The target was methylated-DNA--[protein]-cysteine S-methyltransferase from Thermotogota.

Target sequence: MISFRPLPDGFETGDAVIDLLPFFDRTVWIEWLEHAPGLPMGGLVQARFLNRYTKPTRIRSQGALQFWEYLARERQTWEMVLLYPEGFSPFFLEVYERLLQDVPYGDTLSYSALATRVMRPNSPRAVGLAMSKNPWPLVVPCHRVVTKTGQLGGYGGGIENKRKLLEMERRSMD

Starting minibinder: MKTYLERFLEAIRSGDASELDAFMGDPDFKFFIVSILEIVGDAELEEAKAWAERMYEAYRRGDREALEEFAEKVRELKARLR

Folding the sequences together gives this model.
């Protein structure tokens, strides 16, 4: 189950564990807060796709283990808290919650359909911005949002890797 | 429920060519092997790919004993991810 919570007061980047995992021809950089008051199981601060391949680390965080399990096709759902900074857009959180609710592993949805589901049918561009600003890729599945004609649009991890993720998910739907 | 590796090892031991062909043609299985070697085996990417290629060569030449040895090594390493 996925839930959203604000970052704890006084959080600094040095408070988190950083793990690096392979992501096709690149690396996913994973920042996990192991625990804090009110977060006994920790939470994901963010994940980022580096523009190149970097040697992976050992897996130290519970979050990074789930990322590896997803990429290795041993996990289709997530069990974590997503941590957002002060001032994070409530509209973006609404879009992410709806995306998580309506677009499970192996499915896709259009930008315009998602805009309609968040009661903004005339604003698919605002949904696109929420996708481009997603701090938790893979977990919040912005790779599953495509155009009405099935074209990929953009992706922070690269368009070809978005295609590979969608193909991987379809292969897993046995 | 059998794990991915348990099914692979069974296919090797039983000689199930159809199942073996499916695993060896699956790019996600290749990711599984290579990433374990890098993360737990501390191999550089090209070393991990070369090791995996030796496993695929054992499959292609029909060397079931060698293939099983490769699969057992992967199982050992995967157990240390956690």
């Amino acid at each position: 189950m996925i839930s959203f919570r604000p970052l704890p007061d006084g959080f600094e980047t040095g408070d988190a564990v950083i793990d690096l995992l392979p992501f096709f021809d690149r690396t996913v950089w994973i920042e996990w807060l192991e625990h804090a008051p009110g977060l006994p199981m920790g939470g994901l601060v963010q994940a980022r796709f580096l523009n190149r391949y970097t040697k992976p680390t050992r897996i130290r965080s519970q979050g990074a283990l789930q990322f590896w399990e997803y990429l290795a096709r041993e996990r289709q759902t997530w069990e974590m808290v997503l941590l957002y900074p002060e001032g994070f857009s409530p509209f973006f959180l609404e879009v992410y919650e709806r995306l998580l609710q309506d677009v499970p592993y192996g499915d896709t949805l259009s930008y315009s359909a998602l805009a309609t589901r968040v009661m903004r049918p005339n604003s698919p561009r605002a949904v696109g911005l929420a996708m481009s600003k997603n701090p938790w890729p893979l977990v919040v599945p912005c790779h599953r949002v495509v155009t009405k004609t099935g074209q990929l649009g953009g992706y922070g991890g690269g368009i070809e890797n978005k295609r590979k993720l969608l193909e991987m998910e379809r292969r897993s739907m046995d | 429920m059998k794990t991915y590796l348990e099914r692979f090892l069974e296919a090797i031991r039983s000689g199930d060519a159809s199942e073996l062909d499916a695993f060896m043609g699956d790019p996600d299985f290749k990711f599984f092997i290579v990433s374990i070697l890098e993360i737990v085996g501390d191999a550089e990417l090209e070393e991990a790919k070369a090791w995996a290629e030796r496993m695929y060569e054992a499959y292609r030449r029909g060397d079931r004993e060698a293939l099983e040895e490769f699969a057992e090594k992967v199982r050992e390493l995967k157990a240390r991810l956690r």

All structures and binding outcomes below were predicted by computation, and none was measured.

## Mutant 1

In p.Phe31Leu + p.Glu38His, the binder lost a ring lying against target Pro22, Leu71 and Ala72, and a glutamate that hydrogen-bonded to target Tyr53 and touched Pro56. Predicted binding was far weaker, so the starting design remained the incumbent. No reliable complex emerged, and the two effects could not be separated.

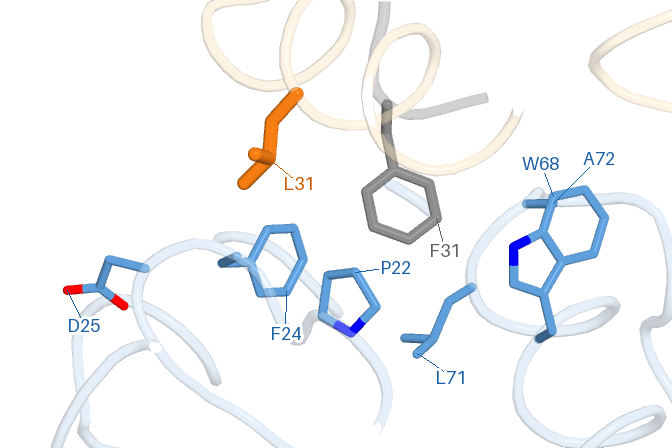
Binder p.Phe31Leu near target Pro22, Leu71 and Ala72, with the old side chain gray, the new one orange and target residues blue. The close-ups each come from a single predicted structure, whose polar contacts are dashed; the description keeps to bonds found in a majority of the models.

## Mutant 2

The single substitution p.Glu38Phe replaced the glutamate that met target Tyr53 and Pro56. Predicted binding weakened sharply, and no dependable pose was found. Phenylalanine's side chain cannot keep the hydrogen bond, and its bulk may also have interfered.

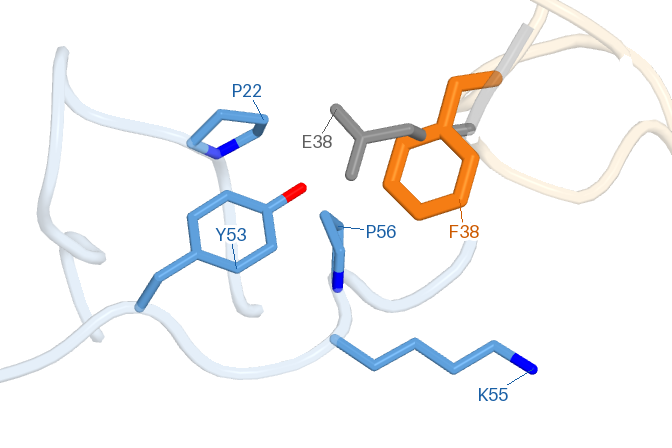
Binder p.Glu38Phe beside target Tyr53 and Pro56.

## Mutant 3

Next came p.Asp28Pro + p.Phe31Leu + p.Ile39Ser, all in binder helix 3. Asp28 had formed salt bridges with target Arg73 and Arg171 and touched Met168. Phe31 had covered target Pro22, Leu71 and Ala72, and Ile39 target Pro56, Arg58 and Ile59. Predicted binding was much weaker, with no trustworthy structure to show why.

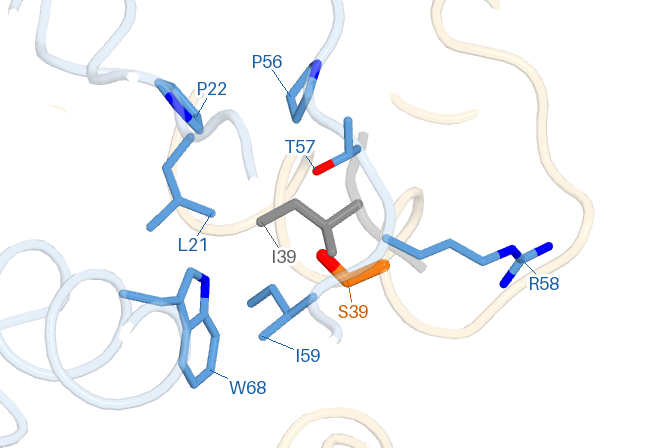
Binder p.Ile39Ser among target Pro56, Arg58 and Ile59.

## Mutant 4

With p.Ile39Val, the side chain against target Pro56, Arg58 and Ile59 became one carbon shorter. The result was far weaker predicted binding. Valine touched target Pro22, Pro56 and Ile59 but not Arg58. Binder Phe31 also lost target Ala72, and binder Ala43 lost its backbone hydrogen bond to target Lys55, suggesting that isoleucine's exact shape helped seat the whole helix.

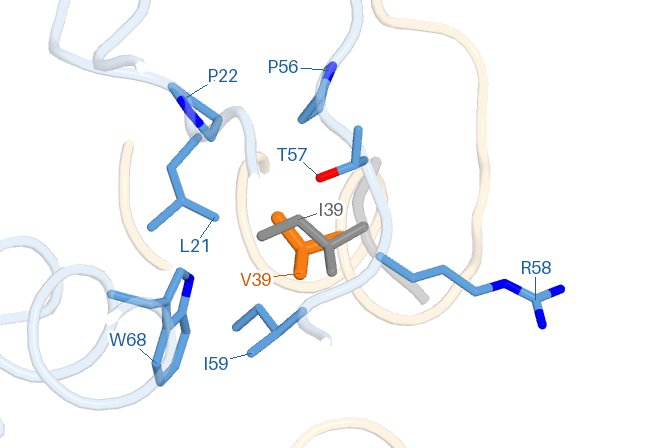
Binder p.Ile39Val with target Pro22, Pro56, Arg58 and Ile59.

## Mutant 5

The set p.Asp28Gln + p.Ile36Met + p.Ile39Tyr altered, respectively, the partners of target Arg73 and Arg171, of Trp68, and of the Pro56–Ile59 loop. Predicted binding proved much weaker, and the binder could not be placed reliably. Tyrosine may have crowded the loop, though its effect was not isolated.

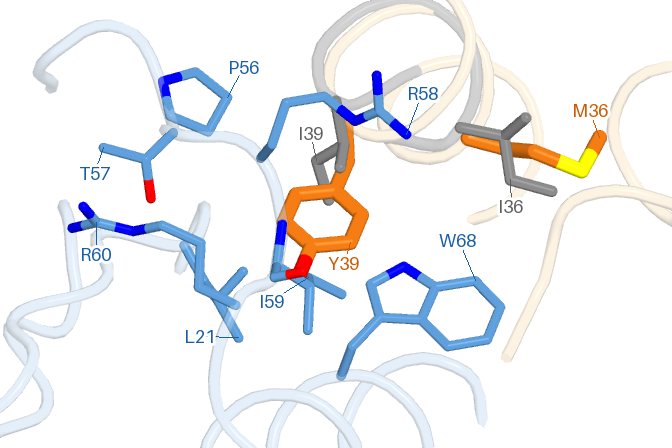
Binder p.Ile36Met + p.Ile39Tyr laid onto the incumbent's pose, near target Pro56, Ile59 and Trp68.

## Mutant 6

Binder Phe32, in helix 3, had rested on target Trp68 before p.Phe32Met. Predicted binding was stronger, and this mutant became the incumbent. Methionine kept Trp68 and reached target Ala72, while binder Ile39 gained a backbone hydrogen bond to target Arg58. A flexible nonpolar chain probably fitted this target helix better than a rigid ring.

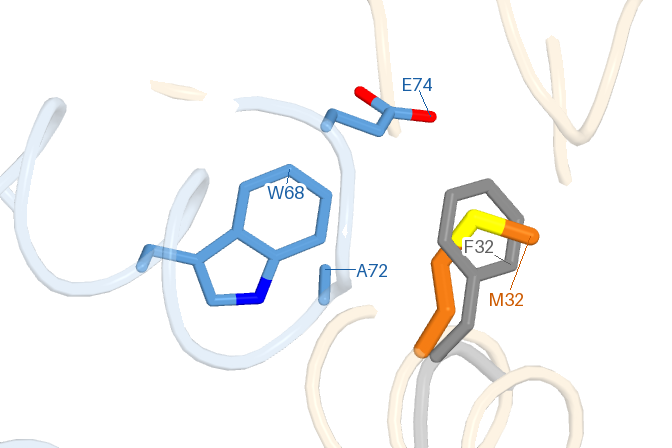
Binder p.Phe32Met beside target Trp68 and Ala72.

## Mutant 7

The pair p.Asp28Pro + p.Ser35Phe removed the charge facing target Arg73 and Arg171 and the hydroxyl hydrogen-bonded to target Trp68. Predicted binding fell far below the incumbent's, without a credible pose. A large ring plausibly did not fit the serine's space, although proline could have contributed.

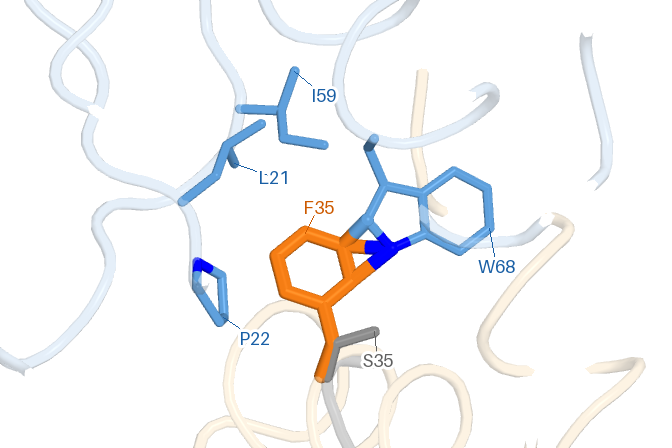
Binder p.Ser35Phe near target Pro22, Ile59 and Trp68.

## Mutant 8

Of the binder residues changed by p.Ala22Arg + p.Ile33Val + p.Asp42Gly, only the loop residue Asp42 had a steady contact, a salt bridge to target Lys55. Predicted binding strengthened, and all three substitutions were carried forward. Gly42 made a backbone hydrogen bond to Lys55, while Arg22 and Val33 had no lasting target contact. Binder Phe31 gained target Trp68, binder Arg80 gained a backbone hydrogen bond to target Arg58, and binder Arg82 lost target Gln62. Glycine may have relaxed the loop, but no one substitution could be credited.

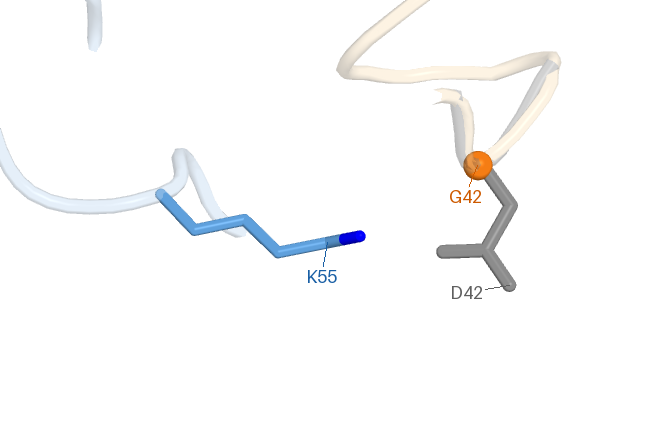
Binder p.Asp42Gly beside target Lys55.

## Mutant 9

In p.Thr3Asn + p.Ser35Phe, the old threonine had touched target Glu74 and the serine had bonded to target Trp68. Predicted binding was far weaker, and no convincing complex formed. Phenylalanine at binder position 35, shared with mutant 7, was the likelier cause.

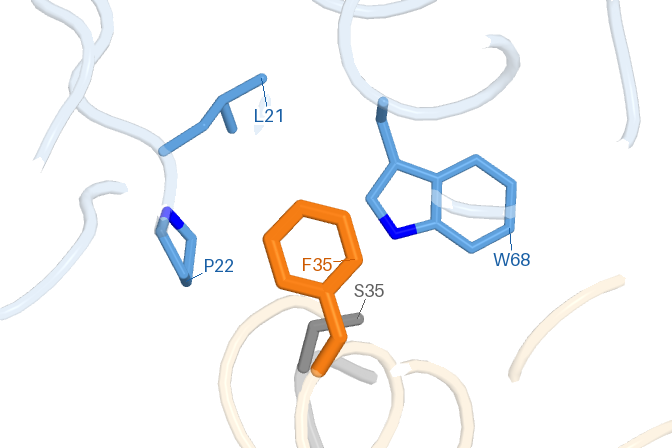
Binder p.Ser35Phe with target Leu21, Pro22 and Trp68.

## Mutant 10

The substitutions p.Phe31Leu + p.Ala43Leu replaced the ring on target Pro22, Trp68, Leu71 and Ala72, and a loop alanine that grazed target Lys55. Predicted binding was essentially unchanged, and the incumbent stayed. Binder Leu31 touched target Phe24 instead, Leu43 found no steady partner, and binder Tyr4 reached target Arg73. These new contacts may have offset the losses.

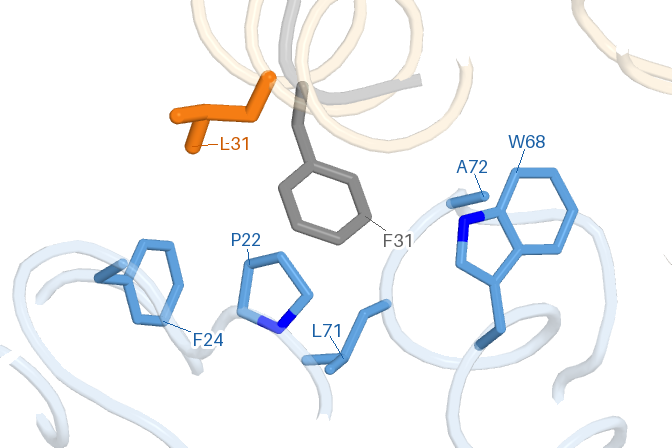
Binder p.Phe31Leu among target Pro22, Phe24, Trp68 and Leu71.

## Mutant 11

The set p.Asp28Tyr + p.Glu38Met + p.Lys78Asn removed three binder charges. Asp28 had paired with target Arg73 and Arg171, Glu38 had bonded to target Tyr53, and Lys78 had lain on target Trp68 while pairing with Glu74. Predicted binding came out weaker.

Tyr28 spread over target Phe24, Arg73, Lys164, Met168 and Arg171 and hydrogen-bonded to Glu167. Met38 touched target Pro22, Tyr53 and Pro56, and Asn78 hydrogen-bonded to target Trp68. Binder Phe31 left target Trp68, Leu71 and Ala72 for Phe23 and Phe24. The added packing apparently did not repay that shift and the lost polar pairings.

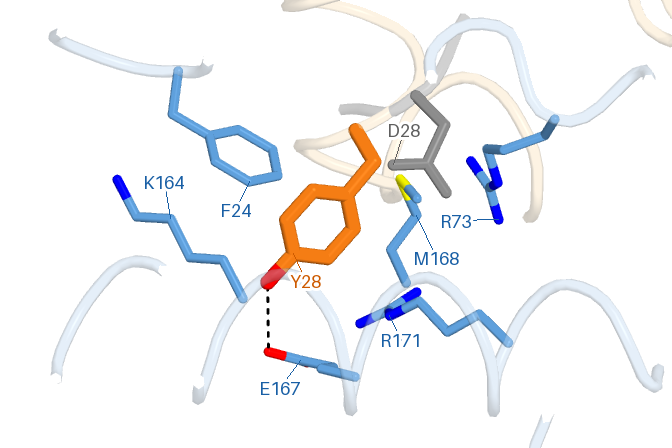
Binder p.Asp28Tyr near target Arg73, Glu167, Met168 and Arg171.

## Mutant 12

Three side chains of binder helix 3 shrank in p.Ile36Val + p.Glu38Gly + p.Val40Gly. They had met, in order, target Trp68, Tyr53 and Pro56, and marginally Arg58. Much weaker predicted binding followed, with no reliable pose. Besides removing contacts, two glycines probably destabilized the helix.

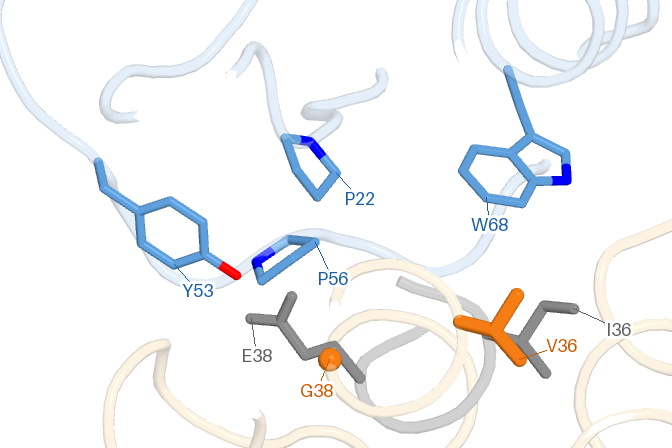
Binder p.Ile36Val + p.Glu38Gly with target Tyr53, Pro56 and Trp68.

## Mutant 13

The combination p.Asp28Pro + p.Phe31Leu + p.Ser35Tyr changed the aspartate between target Arg73 and Arg171 and two partners of target Trp68. Predicted binding was far weaker. Pro28 touched target Arg73 and Met168, while Leu31 had no steady contact. Tyr35 lay against target Leu21, Pro22, Pro56 and Trp68 and hydrogen-bonded to the Thr57 backbone. However, binder Glu38, Ile39 and Glu44 lost contacts with target Pro56, Ile59 and Lys55, respectively, as though tyrosine had wedged the helix away from that loop.

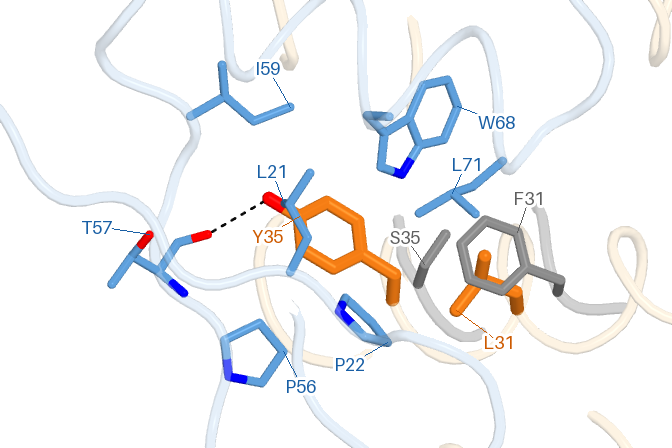
Binder p.Phe31Leu + p.Ser35Tyr near target Pro22, Thr57 and Trp68.

## Mutant 14

On its own, p.Ile39Arg put a positive charge where isoleucine had met target Pro56, Arg58 and Ile59. Predicted binding weakened greatly, leaving the pose uncertain. A long, charged chain likely suited neither the nonpolar surface nor the neighboring Arg58.

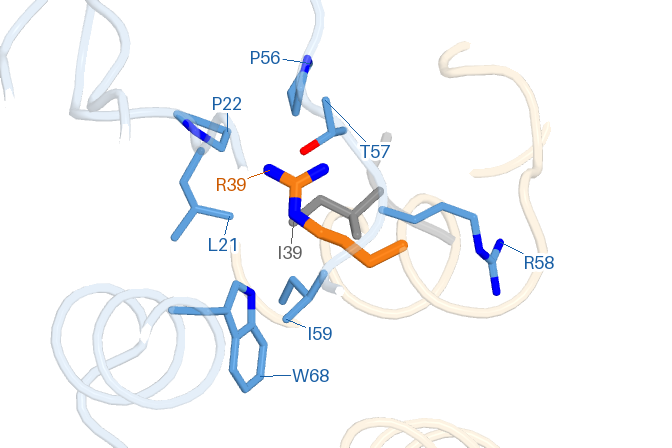
Binder p.Ile39Arg among target Pro56, Arg58 and Ile59.

## Mutant 15

In p.Glu38Leu + p.Ile39Pro + p.Ala43Ser, the old residues had contacted target Tyr53, the Pro56–Ile59 loop and, faintly, Lys55. Predicted binding was much weaker, with no dependable complex. Proline may have distorted binder helix 3, and leucine could not supply the hydrogen bond to Tyr53.

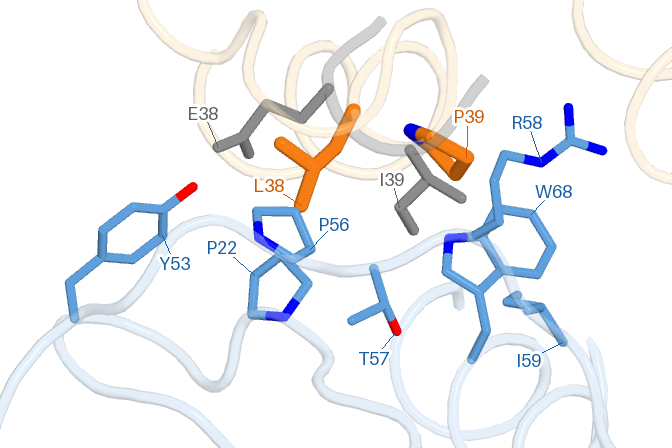
Binder p.Glu38Leu + p.Ile39Pro laid onto the incumbent's pose, beside target Tyr53, Pro56 and Ile59.

## Mutant 16

The set p.Ser35Ile + p.Val40Leu + p.Leu45Ile replaced the serine bonded to target Trp68, a valine brushing target Arg58 and a helix 4 leucine on target Tyr53. It gave far weaker predicted binding and no trustworthy pose. Crowding at binder position 35 was again plausible, though not isolated.

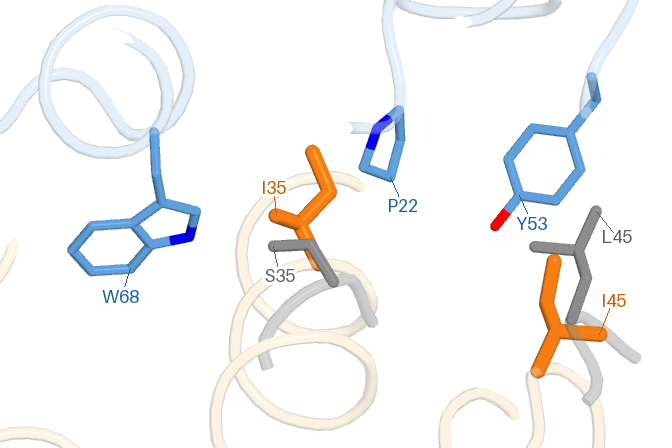
Binder p.Ser35Ile + p.Leu45Ile with target Pro22, Tyr53 and Trp68.

## Mutant 17

With p.Phe31Leu + p.Ile39Glu, the binder changed at its contacts with target Pro22, Trp68, Leu71 and Ala72 and with the Pro56–Ile59 loop. Predicted binding became far weaker, and the binder had no reliable placement. Since mutant 10 had tolerated Leu31, the charge at position 39 was the more probable cause.

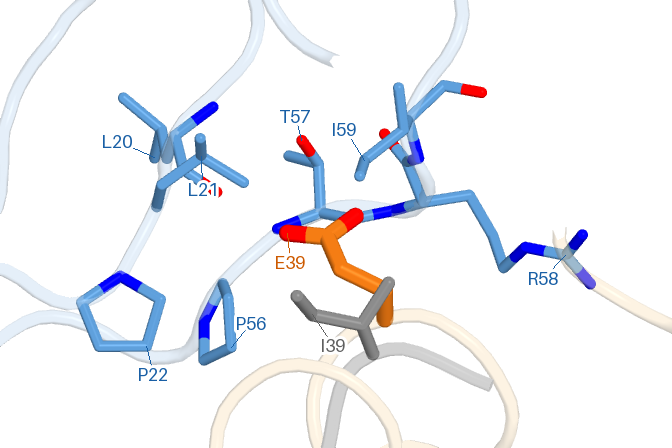
Binder p.Ile39Glu laid onto the incumbent's pose, near target Pro56, Arg58 and Ile59.

## Mutant 18

The pair p.Asp28Ala + p.Arg82Gln neutralized two binder residues. Asp28 had bridged target Arg73 and Arg171 and touched Met168, while the terminal Arg82 had paired with target Glu69 and touched Leu65. Predicted binding was stronger, making this the incumbent. The salt bridges were gone, but Ala28 still met Arg73 and Met168, and Gln82 still met Leu65. Binder Tyr4 gained target Arg73 and Met173, and binder Arg7 hydrogen-bonded to the Met173 backbone. The pair may have let helix 1 settle closer, though neither substitution was tested alone.

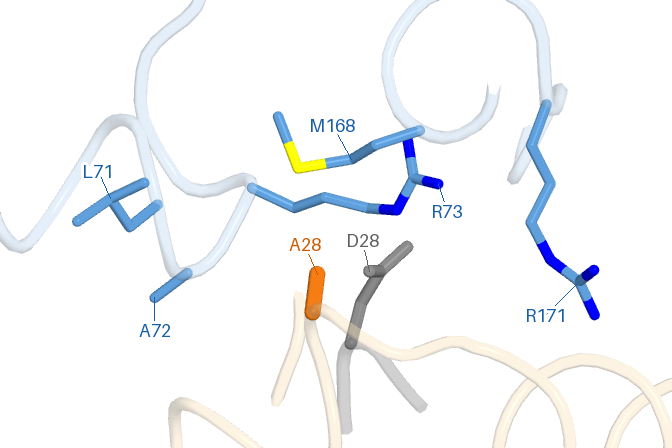
Binder p.Asp28Ala near target Arg73, Met168 and Arg171.

## Final design and target preferences

Mutant 18 was the best overall, with far stronger predicted binding than the start and a confidently modelled interface. It carried p.Ala22Arg + p.Asp28Ala + p.Phe32Met + p.Ile33Val + p.Asp42Gly + p.Arg82Gln.

Final sequence: MKTYLERFLEAIRSGDASELDRFMGDPAFKFMVVSILEIVGGAELEEAKAWAERMYEAYRRGDREALEEFAEKVRELKARLQ

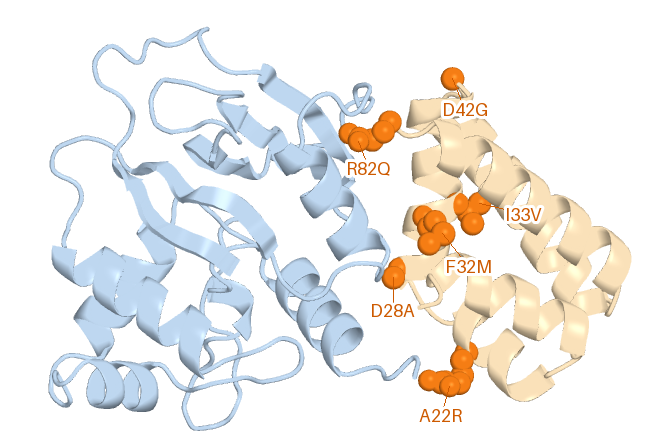
The final complex, with the target pale blue, the binder pale orange and side chains that differ from the start as orange spheres.

The predictions favored nonpolar packing around target Trp68 from binder Phe31, a flexible Met32, Ile36 and Leu81, alongside a small, hydrogen-bonding Ser35 and a Lys78 paired with target Glu74. Along the target's Tyr53–Ile59 stretch, they favored isoleucine at binder position 39 and a hydrogen-bonding glutamate at 38, supported by Glu44 and Leu45. Near target Arg73 and the target's C-terminus, a small alanine sufficed at binder position 28, with binder Tyr4, Arg7, Arg22 and Asp26 supplying contacts in the final model.

The predictions disfavored every replacement of binder Ile39, even valine. Mutants with bulk at position 35, without Glu38, or with new proline or glycine in helix 3 also fared worse, although most carried several substitutions. Overall, the models favored a well-seated helix 3 over extra contacts from any one large side chain.